# Reading an antibody interface: an Fv against UPF0102 protein I862_03975

The target is UPF0102 protein I862_03975 from Alphaproteobacteria, and the binder is an antibody Fv with chains VH and VL. Every structure and binding outcome here comes from computation, and none from experiment.

Target sequence: MLKSYQYGLRGEELGCEYLRSKGYKILSIRFKTAYGEIDIIACHEDTIIFTEVKARTKLKHYEVLSNKQIKRISQAANYYLAENSINDKDIRFDFILLEGNKVVSHIENAWEYAE

Starting design: VH: EVQLQQSGPELVKPGASVKMSCKASGYIFIDYIMHWVKQKPGQGLEWIGYINLFLGIAKYNEKFKGKATLTSDKSSSTAYMELSSLTSEDSAVYYCARGTTFAYWGQGTLVTVSA VL: DIVMTQSPATLSVTPGDRVSLSCRASQSVGKNVHWYRQKSHESPRLLIKYATTLESGIPSRFSGSGSGSDFTLSINSVEPEDVGVYYCQNFYKRSATFGSGTKLEIK

Co-folded model of the target and the binder:
Amino acid sequence: MLKSYQYGLRGEELGCEYLRSKGYKILSIRFKTAYGEIDIIACHEDTIIFTEVKARTKLKHYEVLSNKQIKRISQAANYYLAENSINDKDIRFDFILLEGNKVVSHIENAWEYAE
Amino acid sequence: EVQLQQSGPELVKPGASVKMSCKASGYIFIDYIMHWVKQKPGQGLEWIGYINLFLGIAKYNEKFKGKATLTSDKSSSTAYMELSSLTSEDSAVYYCARGTTFAYWGQGTLVTVSA
Amino acid sequence: DIVMTQSPATLSVTPGDRVSLSCRASQSVGKNVHWYRQKSHESPRLLIKYATTLESGIPSRFSGSGSGSDFTLSINSVEPEDVGVYYCQNFYKRSATFGSGTKLEIK
Repeated sequence: MLKSYQYGLRGEELGCEYLRSKGYKILSIRFKTAYGEIDIIACHEDTIIFTEVKARTKLKHYEVLSNKQIKRISQAANYYLAENSINDKDIRFDFILLEGNKVVSHIENAWEYAE
Repeated sequence: EVQLQQSGPELVKPGASVKMSCKASGYIFIDYIMHWVKQKPGQGLEWIGYINLFLGIAKYNEKFKGKATLTSDKSSSTAYMELSSLTSEDSAVYYCARGTTFAYWGQGTLVTVSA
Repeated sequence: DIVMTQSPATLSVTPGDRVSLSCRASQSVGKNVHWYRQKSHESPRLLIKYATTLESGIPSRFSGSGSGSDFTLSINSVEPEDVGVYYCQNFYKRSATFGSGTKLEIK
């Protein structure tokens, strides 16, 4: 219970450390809106990257976002862009998969915007 | 070393179909989208589309909808493109290229459509 | 669709010359323009990404500039190995377009 909660918090921190090591600038963490929440928002080469971090709690091979979750993340991303008056940059949706304390996969363009 | 190894040249008849491959190595296959690009002899580069290897979903240049079909096999780290209803206009070298910036390219597959 | 217009179509130069290749997008794409060189019988090779960032392993004589709709690739001292066709390309809003290319020749 406490280990799972601590791994969840450490998961997002590990995701940020990884992205910083790749030259990304972290703009926001756990950005909440009425529509949904985005784990990490970053910028790289004038692209805004909305990133979800998933940590395995057991020997599962993967977790895939449902269409409902993708729509909620997309709406939260829209809110972020509007709130910050961003209308001239490309956007990207990435997925980071953790296993233990390591990033084992960084999927660029993991999903597309959905209304 | 990132490598994209494409299948060998194809000599095919008009009206037939051809399926070519692009085998990836040196990185995690699903981490990046895979683009396909056409180049007719002595001519420029023309984008066909990409496949999102994580979701298995393709996006096409409108010009190639109905002509090209993009698929993949995650277990073999291989992307595929099938061209249907071949005509002489399909004679070209076809490249696969990885990622948002097309940073890595395969060596190309020559397709020759001859009566 | 975004149209990428390259000029000139052909450029003949002497080794050591400074050259500039132009690329214009039909609408603003921010910095989402990349430059490639294709030597005869080879695959394209990425030179500059996001308009201005030099790709690892590419000589420093190559540079890129521009933002929005007007982009330039510069070679500050052309070498014989730079012969080839240079393409600009954008990948913006999930769609890619290549320019028609500029052929660089040595006199």

Residues are numbered sequentially along each chain, without an antibody numbering scheme.

VH lies along the target's Ser105 to Glu112, a strand running into a loop. In CDR-H1, Ile28, Ile30 and Asp31 follow the strand, while Tyr32 and Ile33 meet the loop. In CDR-H2, Phe54 rests against target Phe95, Ile107 and Ala110, and Leu55 against Trp111. VL faces acidic residues: its Tyr50 touches target Glu45, and Tyr92, Lys93 and Arg94 of CDR-L3 gather around target Asp90.

Each design is compared with the baseline, the best design so far, and its changes carry forward only if it becomes the new baseline.

## 1. VL Y50R

VL Tyr50, in CDR-L2, lies against target Glu45. Replacing it with arginine gives a large predicted loss, so the starting design remains the baseline.

Arg50 forms a salt bridge with target Asp46 and a hydrogen bond to the Glu45 backbone, while VH Thr100 loses its hydrogen bond to target Asn109. These contacts do not readily explain so large a loss. Perhaps a flexible, charged side chain is a poor substitute for a flat ring here.

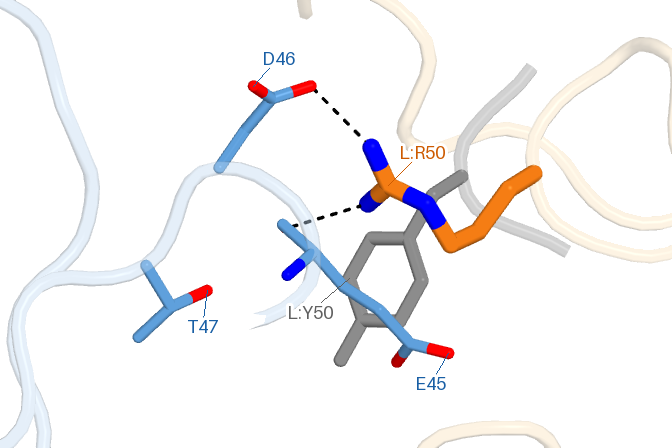
VL Y50R beside target Glu45, Asp46 and Thr47, with the old side chain gray, the new one orange and the target's residues blue. In every panel, a dashed line is a polar contact in that particular model; a bond that most other predictions lack is treated as absent in the text.

## 2. VH Y32I

VH Tyr32, in CDR-H1, rests against target Glu108. Isoleucine in its place is predicted to weaken binding greatly, and is dropped.

The complex cannot be modelled reliably, so the new contacts are unknown. A plausible reading is that the shorter, branched side chain cannot cover Glu108 as the ring does.

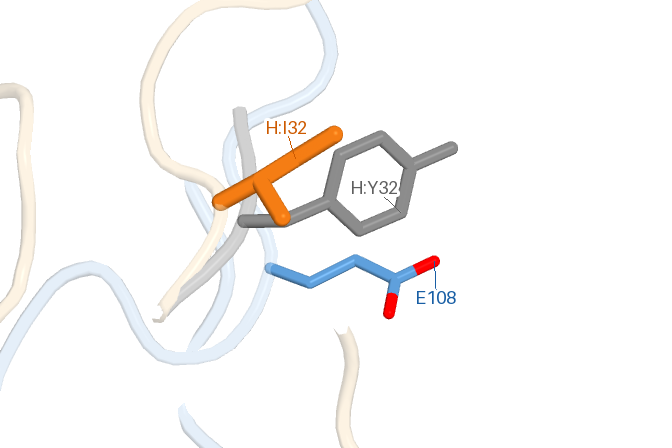
VH Y32I near target Glu108, with the variant laid onto the earlier design's pose.

## 3. VH I33L and VH T100N

Both positions meet target Asn109: VH Ile33 by packing, and VH Thr100, in CDR-H3, by a hydrogen bond. Together the changes bring a predicted gain, and this design becomes the baseline.

Leu33 still touches Asn109, and Asn100 hydrogen-bonds to both Glu108 and Asn109. Nearby, VH Leu55 shifts from target Trp111 to Ala110, and VH Asn52 loses its bond to the Ala110 backbone. An amide can both donate and accept hydrogen bonds, which may suit this polar loop, but neither change can be credited alone.

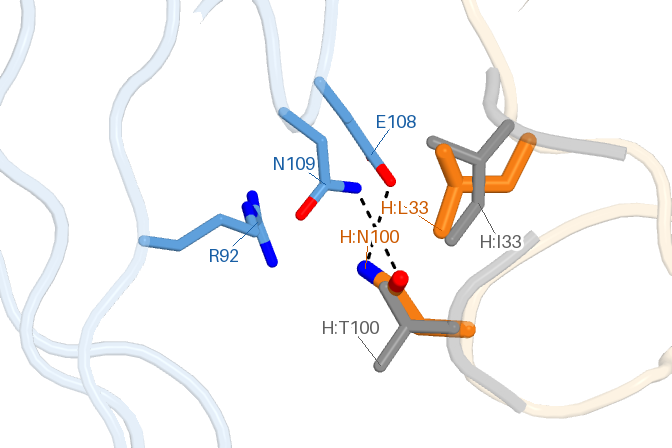
VH I33L and T100N with target Arg92, Glu108 and Asn109.

## 4. VH N52T

VH Asn52, in CDR-H2, hydrogen-bonds to the backbone of target Asn109. Threonine is predicted to be harmless but no real improvement, and the baseline stands.

Thr52 only grazes Asn109, and VH Leu55 moves from target Ala110 back to Trp111. The lost hydrogen bond apparently contributes little, or the shift in packing makes up for it.

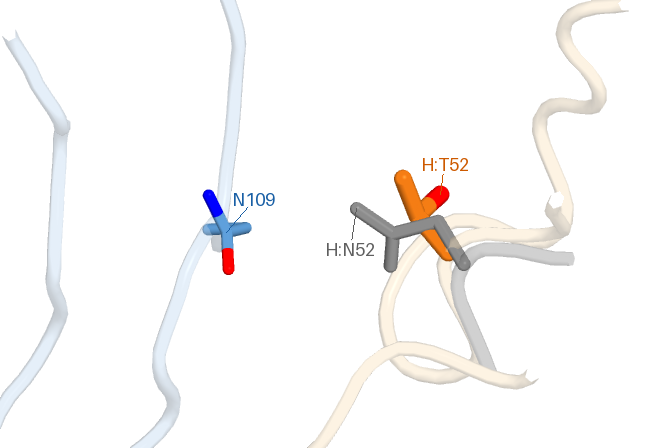
VH N52T beside target Asn109.

## 5. VH Y50F and VL K93H

VH Tyr50 hydrogen-bonds to target Glu112, and VL Lys93 bonds through its backbone to target Asp90. With both replaced, predicted binding is about unchanged, so neither change is kept.

Phe50, lacking the hydroxyl, has no lasting contact with the target. His93 keeps the backbone bond and adds a side-chain hydrogen bond to Asp90. The changes may offset each other, or both may matter little.

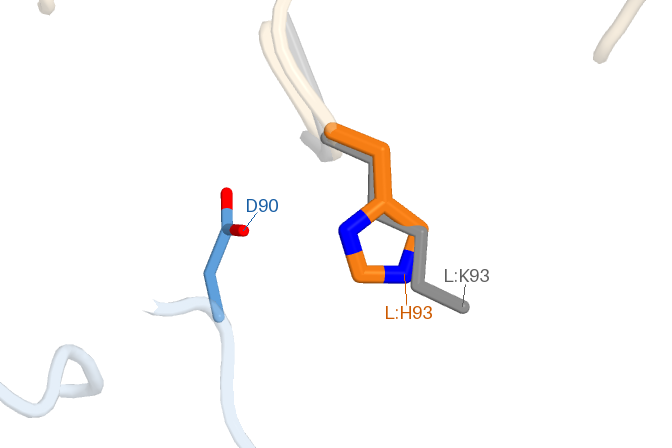
VL K93H beside target Asp90.

## 6. VH N52D and VL Y50R

An acid replaces VH Asn52, which bonds to the target's Asn109 backbone, and arginine again replaces VL Tyr50, which touches target Glu45. The pair is predicted to be very harmful and is set aside.

No dependable pose emerges. Y50R gives a large predicted loss by itself in design 1 and could account for this one, so the effect of Asp52 remains unknown.

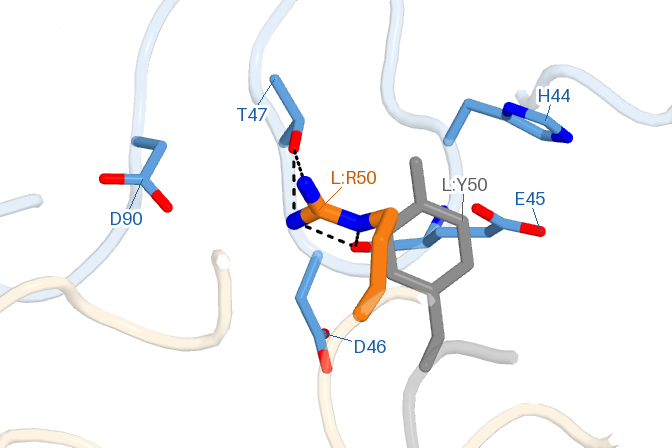
VL Y50R among target His44, Glu45, Asp46, Thr47 and Asp90.

## 7. VH N100K and VL F91D

VH Asn100 hydrogen-bonds to target Glu108 and Asn109, while VL Phe91, in CDR-L3, only brushes target Asp90. A large predicted loss follows from the two changes, leaving the baseline in place.

The model cannot settle on a binding arrangement. Lysine may be too long for the site that asparagine fills, and Asp91 may be repelled by target Asp90. This design cannot separate the two possibilities.

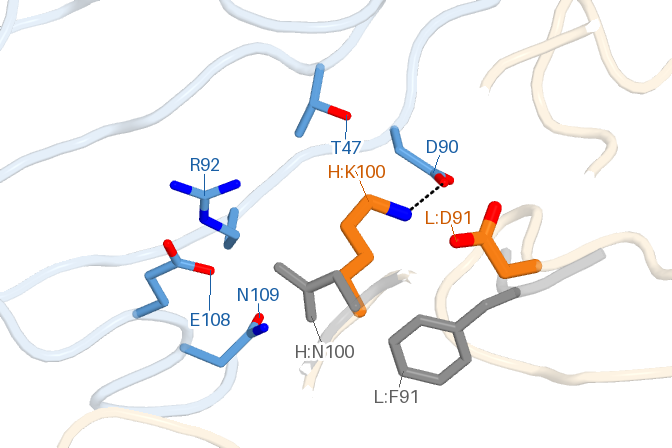
VH N100K and VL F91D with target Thr47, Asp90, Arg92, Glu108 and Asn109.

## 8. VL F91E

VL Phe91, with its marginal contact to target Asp90, now becomes glutamate, with no other change. This is predicted to weaken binding sharply, and phenylalanine stays.

Again the pose is too uncertain to read. Both acids tried here appear in designs with large predicted losses, which could reflect charge repulsion or the removal of a ring that supports the binder's own loops. A residue can matter while hardly touching the target.

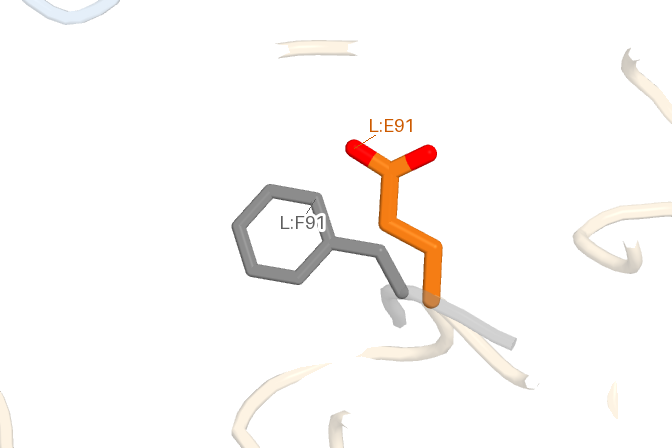
VL F91E, with the variant laid onto the earlier design's pose and no target residue close enough to be drawn.

## 9. VH N52G

Glycine removes the side chain of VH Asn52, which bonds to the backbone of target Asn109. The change is predicted to strengthen binding and joins the baseline.

Gly52 makes no persistent target contact. VH Leu55 moves from target Ala110 to Trp111, and a hydrogen bond between VL Thr53 and target Glu45 disappears. Threonine causes the same Leu55 shift without a predicted gain, so that shift is not a sufficient explanation. Glycine's small size or backbone freedom may let CDR-H2 settle more comfortably.

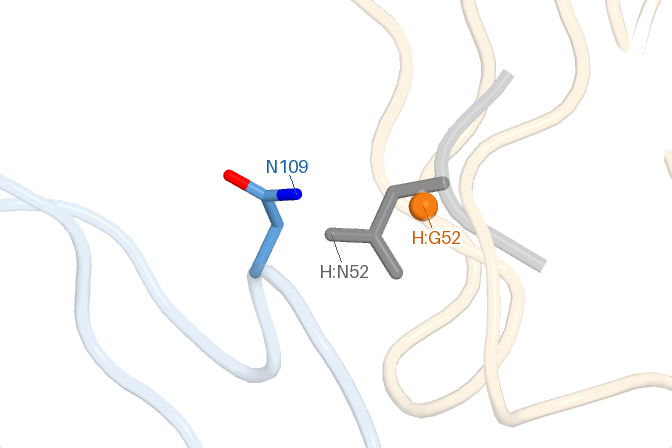
VH N52G beside target Asn109.

## 10. VL N32S

VL Asn32, in CDR-L1, sits just within reach of target Thr47 and Asp90. Serine makes no appreciable difference to predicted binding and is not adopted.

The shorter side chain loses steady contact with the target, which suggests that asparagine's light touch contributes little.

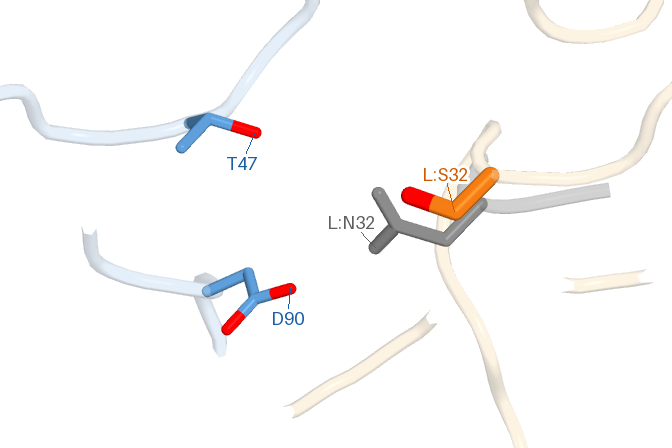
VL N32S near target Thr47 and Asp90.

## 11. VH Y32R and VL Y50F

Two tyrosines change, each lying against a target glutamate: VH Tyr32 on Glu108 and VL Tyr50 on Glu45. The combination is predicted to be neutral, and the baseline keeps both tyrosines.

Arg32 still lies along Glu108, adding a salt bridge to it and a hydrogen bond to the target's His106 backbone. Phe50 preserves the contact with Glu45. VL Lys49 also pairs with Glu45, and VL Lys31 reaches target Asp46. A long side chain at VH 32 and a ring at VL 50 seem to preserve the fit, while the new salt bridges may only repay the cost of removing water from their charges.

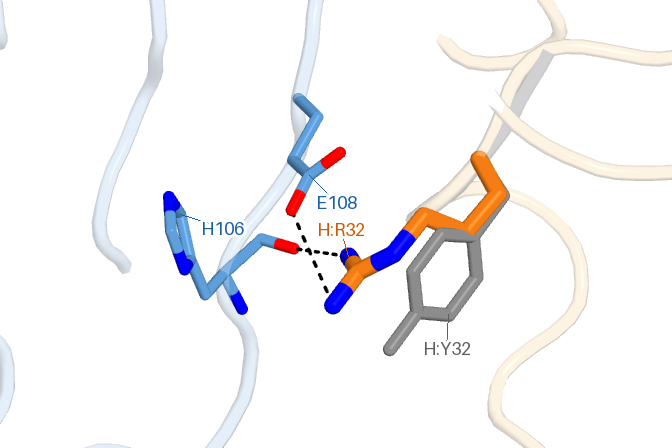
VH Y32R with target His106 and Glu108.

## 12. VH Y32N

This time a small amide replaces the VH Tyr32 ring that covers target Glu108. The result is a large predicted loss, and the change is discarded.

Asn32 leaves Glu108 to touch target Ile107 and bond to the Asn109 backbone. VL Arg94 gains contact with Asn109, but CDR-H1 loosens along the target strand: VH Ile30 loses Ile107, and VH Asp31 loses Ser105 and His106. Tyrosine and arginine have a reach that isoleucine and asparagine lack, so length at this position probably helps keep the loop seated.

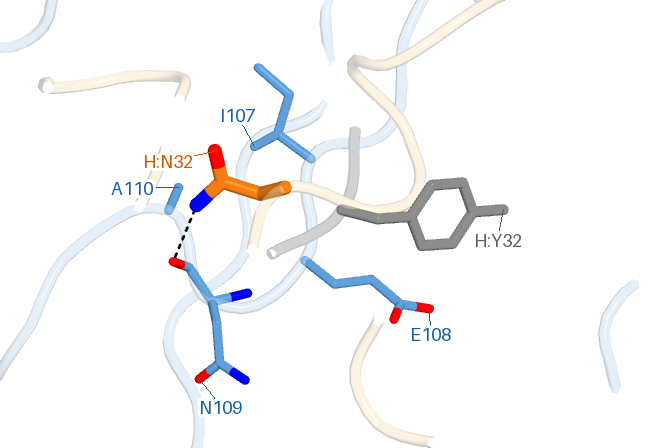
VH Y32N with target Ile107, Glu108, Asn109 and Ala110.

## 13. VL G30L and VL N32K

In CDR-L1, VL Gly30 has no regular target contact, and VL Asn32 just skims target Thr47 and Asp90. Enlarging both is predicted to be helpful, and the pair enters the baseline.

Leu30 settles against target Asp46, Asp88 and Lys89. Lys32 hydrogen-bonds to Thr47 and forms a salt bridge with Asp90, and the backbone of VL Lys31 bonds to Asp46. The likely benefit is that a loosely engaged loop now fills space and brings positive charge to an acidic patch, though each change's share is unknown.

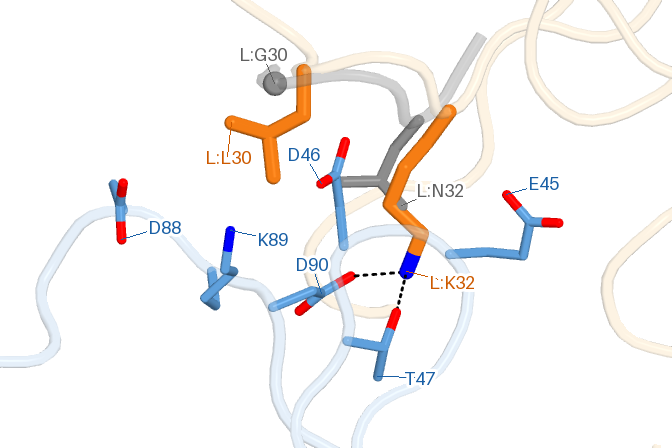
VL G30L and N32K with target Asp46, Thr47, Asp88, Lys89 and Asp90.

## 14. VH L33T and VL K93M

VH Leu33 rests on target Asn109, and VL Lys93 makes its backbone bond to target Asp90. Changing both is predicted to be strongly harmful, so the baseline is retained.

Thr33 and Met93 keep those contacts, although VL Arg94 no longer touches target Glu112. The contacts say little about why the loss is so large. Reduced nonpolar bulk at VH 33 could contribute, as could removing a positive charge near Asp90, though histidine is tolerated at VL 93 in design 5.

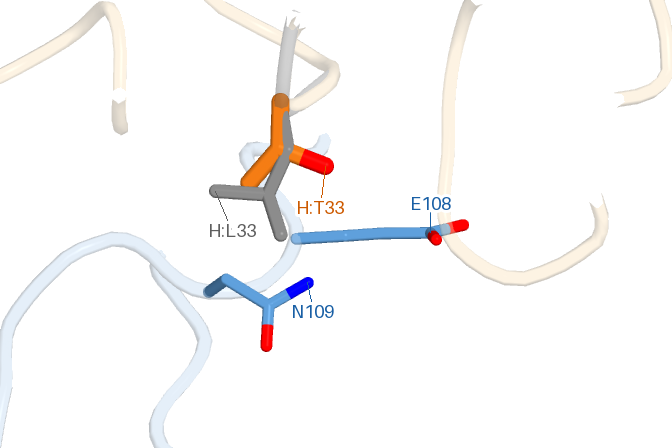
VH L33T beside target Glu108 and Asn109.

## 15. VH D31M and VH L33V

VH Asp31 hydrogen-bonds to target Ser105, touches His106 and pairs backbone to backbone with Glu108, while VH Leu33 meets target Asn109. These changes yield a predicted loss, milder than in design 14, and are not kept.

Met31 preserves the His106 contact and the backbone pairing but loses the Ser105 bond. Val33 still touches Asn109, with a smaller side chain. Either the missing bond or looser packing could be responsible.

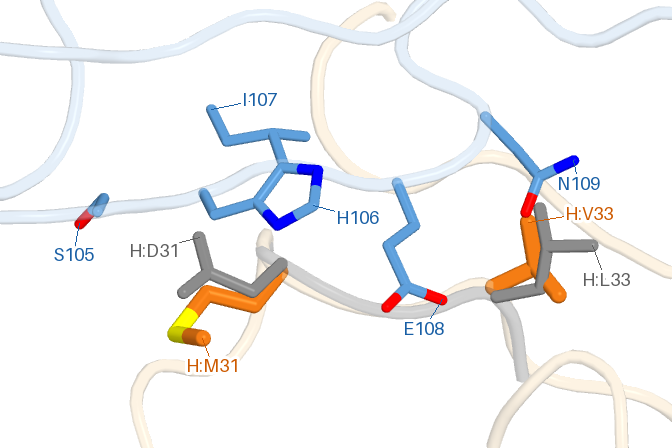
VH D31M and L33V along target Ser105, His106, Ile107, Glu108 and Asn109.

## What this target wants from a binder

The best design overall is design 13, carrying VH I33L, N52G and T100N with VL G30L and N32K. It shows a large predicted gain over the start, and its interface is modelled with confidence.

Final design: VH: EVQLQQSGPELVKPGASVKMSCKASGYIFIDYLMHWVKQKPGQGLEWIGYIGLFLGIAKYNEKFKGKATLTSDKSSSTAYMELSSLTSEDSAVYYCARGNTFAYWGQGTLVTVSA VL: DIVMTQSPATLSVTPGDRVSLSCRASQSVLKKVHWYRQKSHESPRLLIKYATTLESGIPSRFSGSGSGSDFTLSINSVEPEDVGVYYCQNFYKRSATFGSGTKLEIK

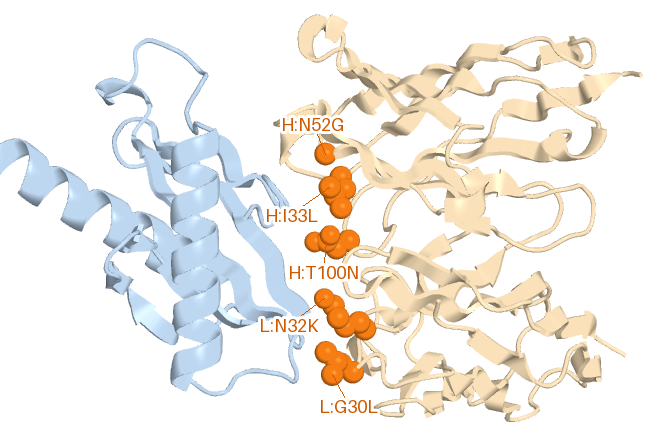
The whole final complex, with the target pale blue, the binder pale orange and the side chains that differ from the start as orange spheres.

Along the target's Ser105 to Glu112, the predictions favor a well-seated CDR-H1: a hydrogen-bonding aspartate at VH 31, a long side chain at VH 32 to cover Glu108, and leucine at VH 33 together with asparagine at VH 100 around Asn109. The evidence for positions 31, 33 and 100 comes only from paired changes. Glycine is favored at VH 52. VH Ile28, Ile30, Phe54 and Leu55 supply nonpolar contacts, though none is varied here.

On the acidic side, around target Glu45, Asp46 and Asp90, the predictions favor VL Leu30 and Lys32 as a pair, an aromatic ring at VL 50, and keeping VL Phe91. CDR-L3 contacts Asp90 through Tyr92 and the backbone of Lys93.

They disfavor short side chains at VH 32, acids at VL 91 and arginine at VL 50, and more tentatively smaller residues at VH 33. Positive charge is not enough on this acidic surface: a new salt bridge accompanies a predicted gain, a neutral result and a large predicted loss in different designs, so each must be judged along with the fit of the side chain that makes it.